# Minibinder variants against a Streptomyces condensation domain-containing protein

Target sequence: MVRSRIEELLPLTPLQEGLLFHAVYDDGAPDVYMVQLVFDLDGPVDAQRLRSAAQAIVDRHMSLRAGFITRGVPRPVQAIARRVRVPWREEDLRGLGAAEARDVFERWLAEDRVDRFDLARPPLLRFALFRFGEERFRLVMTNHHILLDGWSTQLLMRELVTLYHEDPEAPASTLAPAVPWREY

Starting minibinder: MKITVYLYFNSPPSPPADLPPEVKLREVEEDDDSAYAFTVDIDEMDDEEFDEFFAFLDRFLESIILERLRRR

Predicted starting complex, target first:
Amino acid sequence: MVRSRIEELLPLTPLQEGLLFHAVYDDGAPDVYMVQLVFDLDGPVDAQRLRSAAQAIVDRHMSLRAGFITRGVPRPVQAIARRVRVPWREEDLRGLGAAEARDVFERWLAEDRVDRFDLARPPLLRFALFRFGEERFRLVMTNHHILLDGWSTQLLMRELVTLYHEDPEAPASTLAPAVPWREY
Amino acid sequence: MKITVYLYFNSPPSPPADLPPEVKLREVEEDDDSAYAFTVDIDEMDDEEFDEFFAFLDRFLESIILERLRRR
């Protein structure tokens, strides 16, 4: 038999219920339910390692694999997918002049913020890595607001840097402990 | 590391009243959209400042959602 693709079904929190109500009834708005975080990265970046770290975070945290189901059930539930592939894009802007690269990046951000998630199809986050120079990158994380209760930027940053550096072949400098670490 | 947060909306919500000193909130206009953006350098934060910044970020995102709910 094929294993179930659903690891678990969970109730929604009150905040999630409120956000789900607005996401369902506020269609066509290109706005507040999407968050873009742009991380300026100075130094060498191993894109494959960073992607693997992002995938490991999604693998570790059930809330990041949640889809939201409203039809065919007495009340909305979170369906936690057993596995999801982290959405990952890479864009190389090194061949552009500085002004052109900025314009391309800003247009990409504009298109990204209106590319809405299907709340029933996890994961409700995605990453894009942009290269502006040999050691100049930007990592964009875009997520739906409904993840606020189950995830924070603080946890993401801490784990991303930790997991990136657990591979002994990673360059030491890129997401390195230039950011002070705190004990869990 | 510098983190820039972009929040885009059809009409701008009111900014939060209690910005941390590190946050320089600015209004960004791109094409027909408005955004608030702020950038912080977390390399200069101690552990308490780091915790406070991300707690603020979580509250800021929540306050925007709540303001949006109020408009409905």

All structures and binding effects described here were computed, not measured in a laboratory.

## Thr4Met

Thr4Met, in the binder's first strand, was predicted to leave the stability of the complex about unchanged. Both residues hydrogen-bonded to target Val38 backbone to backbone, an interaction that needs no particular side chain. The starting design remained the current lead.

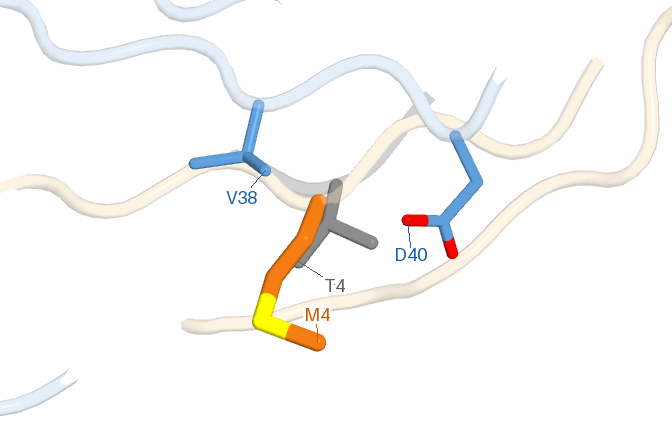
Thr4Met near target Val38 and Asp40, with the old side chain gray, the new one orange and target residues blue. Throughout, dashed lines are the polar contacts of just the one model drawn; the text counts only contacts that most of the models share.

## Phe50Lys + Leu69Met

Phe50Lys + Leu69Met, both in the binder's helix, had little predicted effect on stability and were not kept. Phe50 had rested against target Val179, whereas Lys50 found no lasting partner. The longer, flexible Met69 retained leucine's contact with target His22 and also reached Gly18. A loss and a gain may have cancelled.

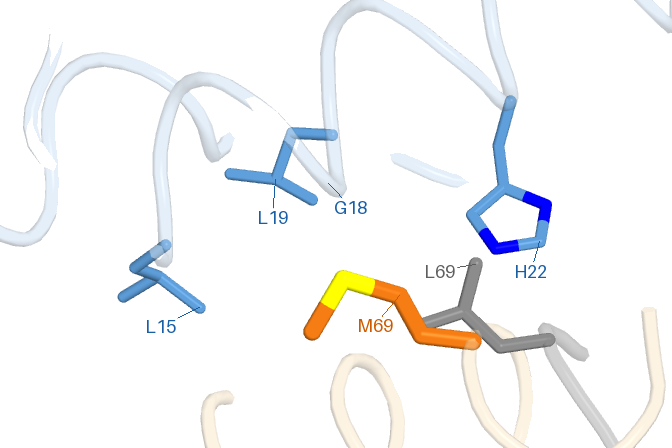
Leu69Met beside target Leu15, Gly18, Leu19 and His22.

## Asp43Trp

Asp43Trp was predicted neither to stabilize nor to destabilize the complex, and was set aside. This binder loop position made no persistent contact with the target, even with the large indole ring.

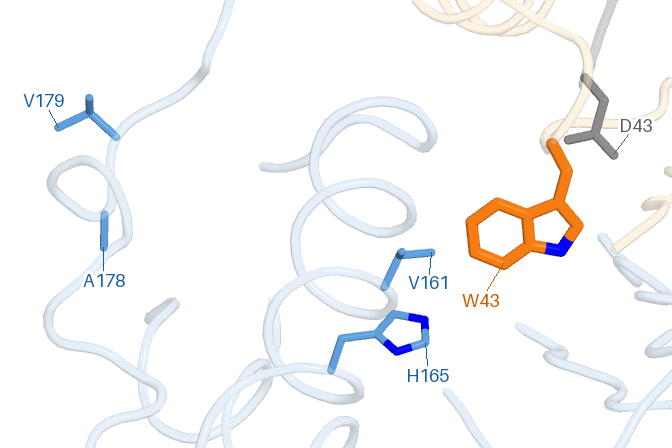
Asp43Trp with target Val161, His165, Ala178 and Val179.

## Asp58Asn

With Asp58Asn in the binder's helix, predicted stability stayed level. Aspartate had only grazed target Ser152 and Thr153, while the neutral amide hydrogen-bonded to Thr153 and the backbone of Gly150. The new bonds brought no evident benefit, and the current lead stood.

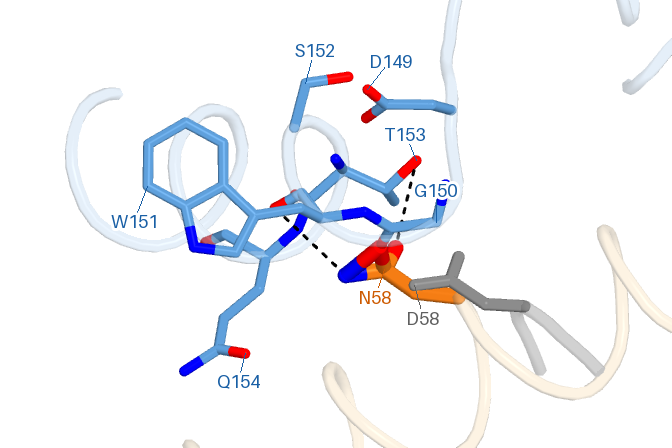
Asp58Asn beside target Gly150, Ser152 and Thr153.

## Tyr8Glu + Asp58Leu

Tyr8Glu + Asp58Leu was also predicted to be neutral and was not adopted. In the binder's first strand, Tyr8 had lain against target Gln36 and Arg113; Glu8 gave up Gln36 but formed a salt bridge with Arg113. Binder Leu58 settled against target Gly150, while binder Leu61 lost target Val35.

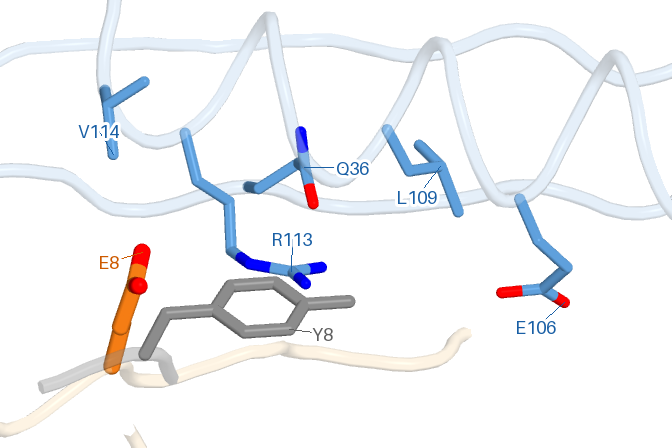
Tyr8Glu near target Gln36, Arg113 and Val114.

## Phe9Arg

Phe9Arg made no appreciable difference to predicted stability and was dropped. The binder's first strand had only brushed target Asp31 through Phe9, and Arg9 held no contact despite its complementary charge. A new salt bridge elsewhere, from binder Asp47 to target Arg158, gave no net advantage.

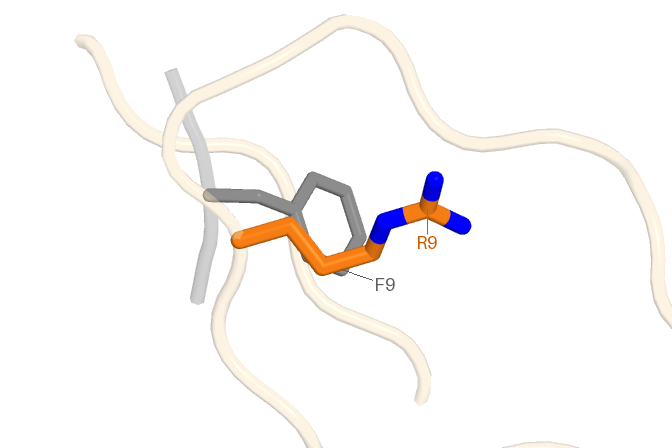
Phe9Arg, with the old binder overlaid on the new pose and no target residue near enough to draw.

## Ile64Leu

Predicted stability was much the same after Ile64Leu. On the binder's helix, isoleucine had skimmed target Val32, and its isomer had no regular contact, so there was probably little to lose. The starting design was retained.

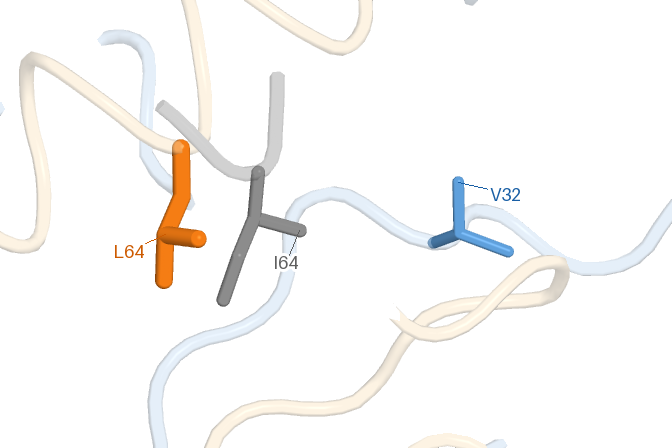
Ile64Leu near target Val32.

## Lys2Arg

Lys2Arg was predicted to stabilize the complex and became the current lead. Like lysine, Arg2 paired the backbone of the binder's first strand with target Asp40. It also lay against that residue and formed a salt bridge with it, despite the like charge of target Arg138 nearby. Elsewhere, binder Leu61 gained target His145. The broad guanidinium group may have fitted this site better than lysine's amine.

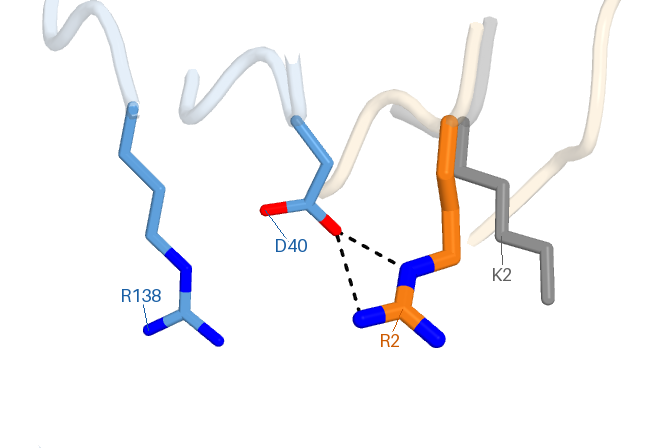
Lys2Arg beside target Asp40 and Arg138.

## Phe9Met + Phe54His

Phe9Met + Phe54His was predicted to destabilize the complex and was discarded. Binder position 9 stayed marginal to the interface. On the binder's helix, Phe54 had covered target Thr153, Gln154 and Met157, whereas His54 touched Gln154 and Leu155. The binder shifted, and its Arg2 lost both the backbone bond and the salt bridge to target Asp40. A smaller, more polar ring plausibly suited the Met157 surface less well, although Phe54His was never tested alone.

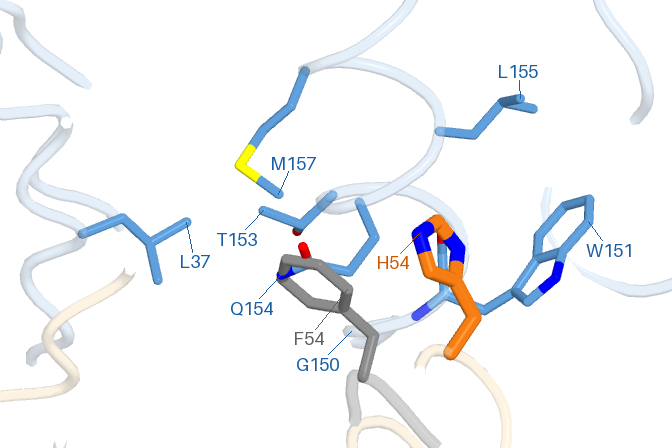
Phe54His among target Thr153, Gln154, Leu155 and Met157.

## Arg2Tyr + Asp33Trp

For Arg2Tyr + Asp33Trp, the prediction was essentially no change, so the current lead kept Arg2. Tyr2 preserved only the backbone bond to target Asp40. In the binder's third strand, Trp33 replaced a salt bridge to target Arg113 with a glancing contact. Neither salt bridge therefore seemed essential, though a new one between binder Arg72 and target Asp26 may have compensated. Charge pairing alone may not explain the earlier gain from Arg2.

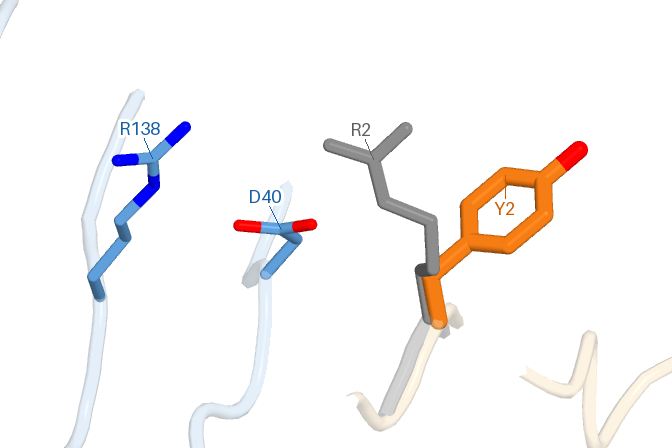
Arg2Tyr beside target Asp40 and Arg138.

## Tyr8Arg + Leu69Met

Tyr8Arg + Leu69Met was predicted to stabilize the complex greatly, and this variant became the current lead. Binder Tyr8 had hydrogen-bonded to target Gln36 and lain against it and Arg113. Arg8 instead made a backbone-to-backbone bond with target Val32 and stretched along Arg113 and Val114. Binder Met69 packed against target His22, which Leu69 had only grazed in the preceding lead. Binder Tyr6 also gained target Arg113, and binder Phe54 gained target Gly150.

Better packing is a likelier explanation than charge, since Arg8 lay against another arginine. Leu69Met had appeared in a neutral variant, but with a different partner, so neither substitution could take sole credit.

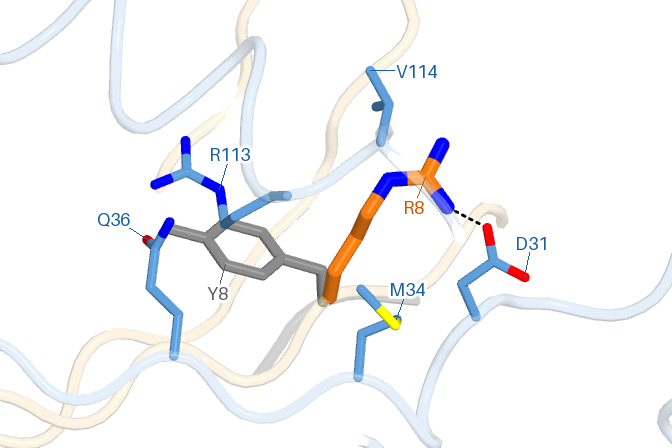
Tyr8Arg near target Gln36, Arg113 and Val114.

## Asn10Gly

Asn10Gly was predicted to destabilize the complex severely and was rejected. In the loop after the binder's first strand, Asn10 had rested on target Pro30; glycine merely brushed Val32. Binder Asp33 lost its salt bridge to target Arg113, and binder Phe50 left target Gln154 and Met157. Glycine may have both removed a contact and loosened the loop.

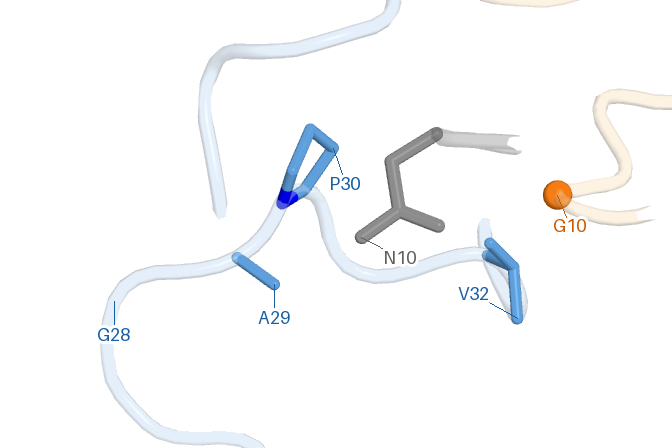
Asn10Gly near target Pro30 and Val32.

## Met45Val + Arg68Glu

A large predicted destabilization followed Met45Val + Arg68Glu, and the current lead was unchanged. Binder loop position 45 had no sustained target contact either way, nor had Arg68 on the binder's helix. Glu68 touched target His22 but sat close to the similarly charged Asp26. The pose moved, separating binder Tyr6 from target Leu109 and binder Arg8 from target Val114. Repulsion may have contributed, but an indirect effect of Val45 could not be excluded.

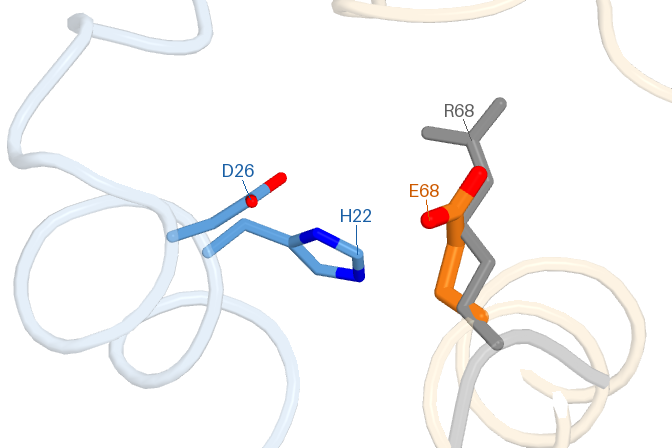
Arg68Glu near target His22 and Asp26, with the old binder overlaid on the new pose.

## Asp58Gly

Asp58Gly was predicted to destabilize the complex sharply and was not kept. In the current lead, binder Asp58 lay against target Asp149 despite their shared charge, and hydrogen-bonded to the backbone of Gly150. Glycine scarcely reached target Gly150. Asparagine and leucine had been tolerated in variants of the starting design, so the cost probably came from having no side chain, or from glycine weakening the helix, rather than from losing the charge.

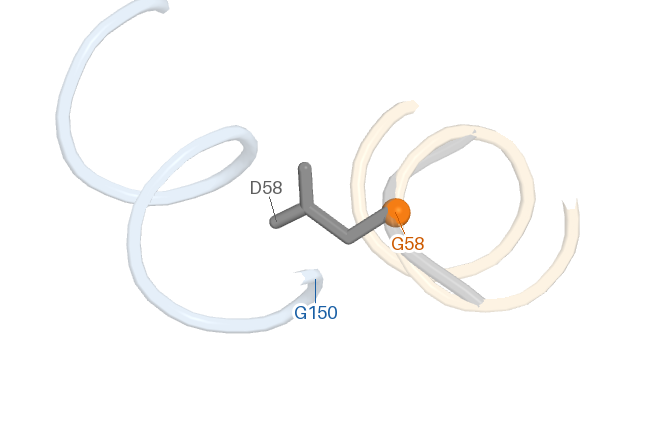
Asp58Gly near target Gly150, with the old binder overlaid on the new pose.

## Met1Gly

Met1Gly, at the binder's N-terminus, was predicted to destabilize the complex strongly and was set aside. Methionine had packed against target Phe39, whereas glycine made only a faint contact with Asp40. Binder Phe50 also lost target Met157, and binder Phe54 lost target Gly150. The nonpolar side chain probably anchored the start of the paired strand.

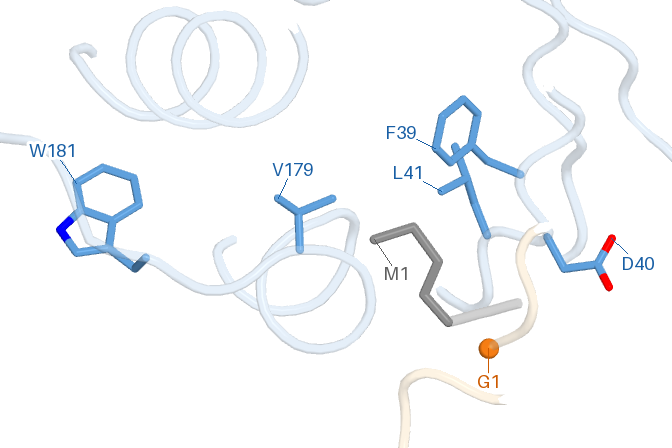
Met1Gly near target Phe39, Asp40 and Leu41.

## Met1Gly + Glu62Asp

Met1Gly + Glu62Asp likewise gave a large predicted destabilization and was discarded. The binder again lost its hold on target Phe39. On the binder's helix, Glu62 had no regular partner, and Asp62 only skimmed target Leu15 and His145. Met1Gly alone had been similarly costly, so it could account for the result.

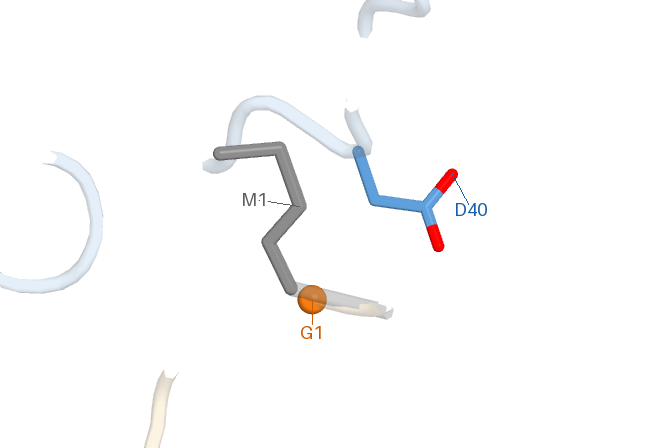
Met1Gly near target Asp40, with the old binder overlaid on the new pose.

## Met45Val + Phe50Tyr

Met45Val + Phe50Tyr was predicted to destabilize the complex substantially and was not adopted. Binder Phe50 had packed against target Gln154 and Met157; Tyr50 instead hydrogen-bonded to the Met157 backbone and leaned on Arg158. The binder shifted, and its Met1 left target Phe39.

The added hydroxyl may have displaced the ring, but lysine had been tolerated here earlier, when this position faced target Val179. Binder Val45, again out of contact, was common to this and another much poorer variant, so the cause remained unresolved.

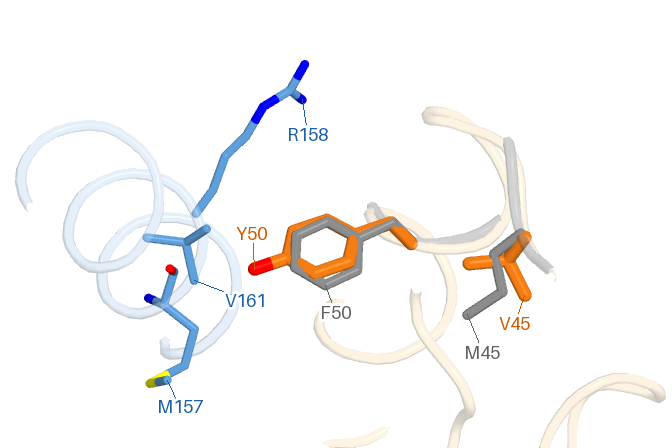
Phe50Tyr + Met45Val, with target Met157, Arg158 and Val161 and the old binder overlaid on the new pose.

## Final design

The best design carried Lys2Arg + Tyr8Arg + Leu69Met. Its interface was modelled with confidence, and its complex was predicted to be far more stable than the starting one.

Final sequence: MRITVYLRFNSPPSPPADLPPEVKLREVEEDDDSAYAFTVDIDEMDDEEFDEFFAFLDRFLESIILERMRRR

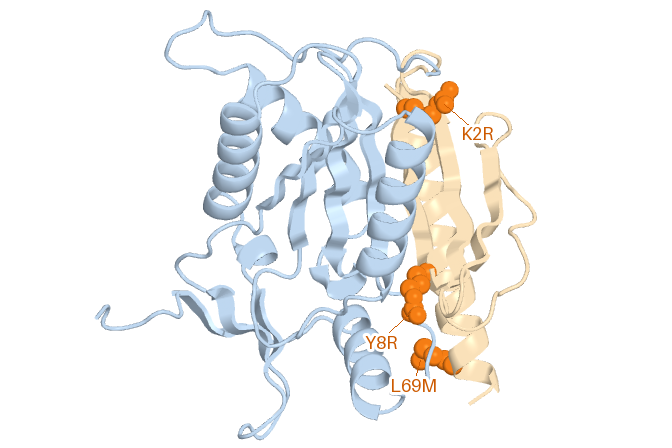
The final complex, with the target pale blue, the binder pale orange and the substituted side chains as orange spheres.

## What the predictions favored

The predictions favored a binder strand paired with target Gln36, Val38 and Asp40. Along it, nonpolar Met1, Ile3, Val5 and Leu7 covered target Phe39, Leu37 and Val35, and Tyr6 reached target Leu109 and Arg113. Arginine outperformed lysine at binder position 2. The largest gain combined long, flexible side chains: binder Arg8 along target Arg113 and Val114, and binder Met69 against target His22. Binder Asn10 rested on target Pro30.

On the binder's helix, the favored design kept phenylalanines at 50 and 54 over target Gln154 and Met157, a side chain at 58 beside target Gly150, and aliphatic residues at 61, 64 and 65 against target Val32, His145, Leu19 and Tyr33.

The clearest thing to avoid was glycine at binder positions 1, 10 or 58. His54, Tyr50, Glu68 and Val45 were also suspect in the binder, though each was tried only in combination. Extra salt bridges or hydrogen bonds did not reliably improve predicted stability, and substitutions at peripheral binder positions such as 9 and 43 brought no gain.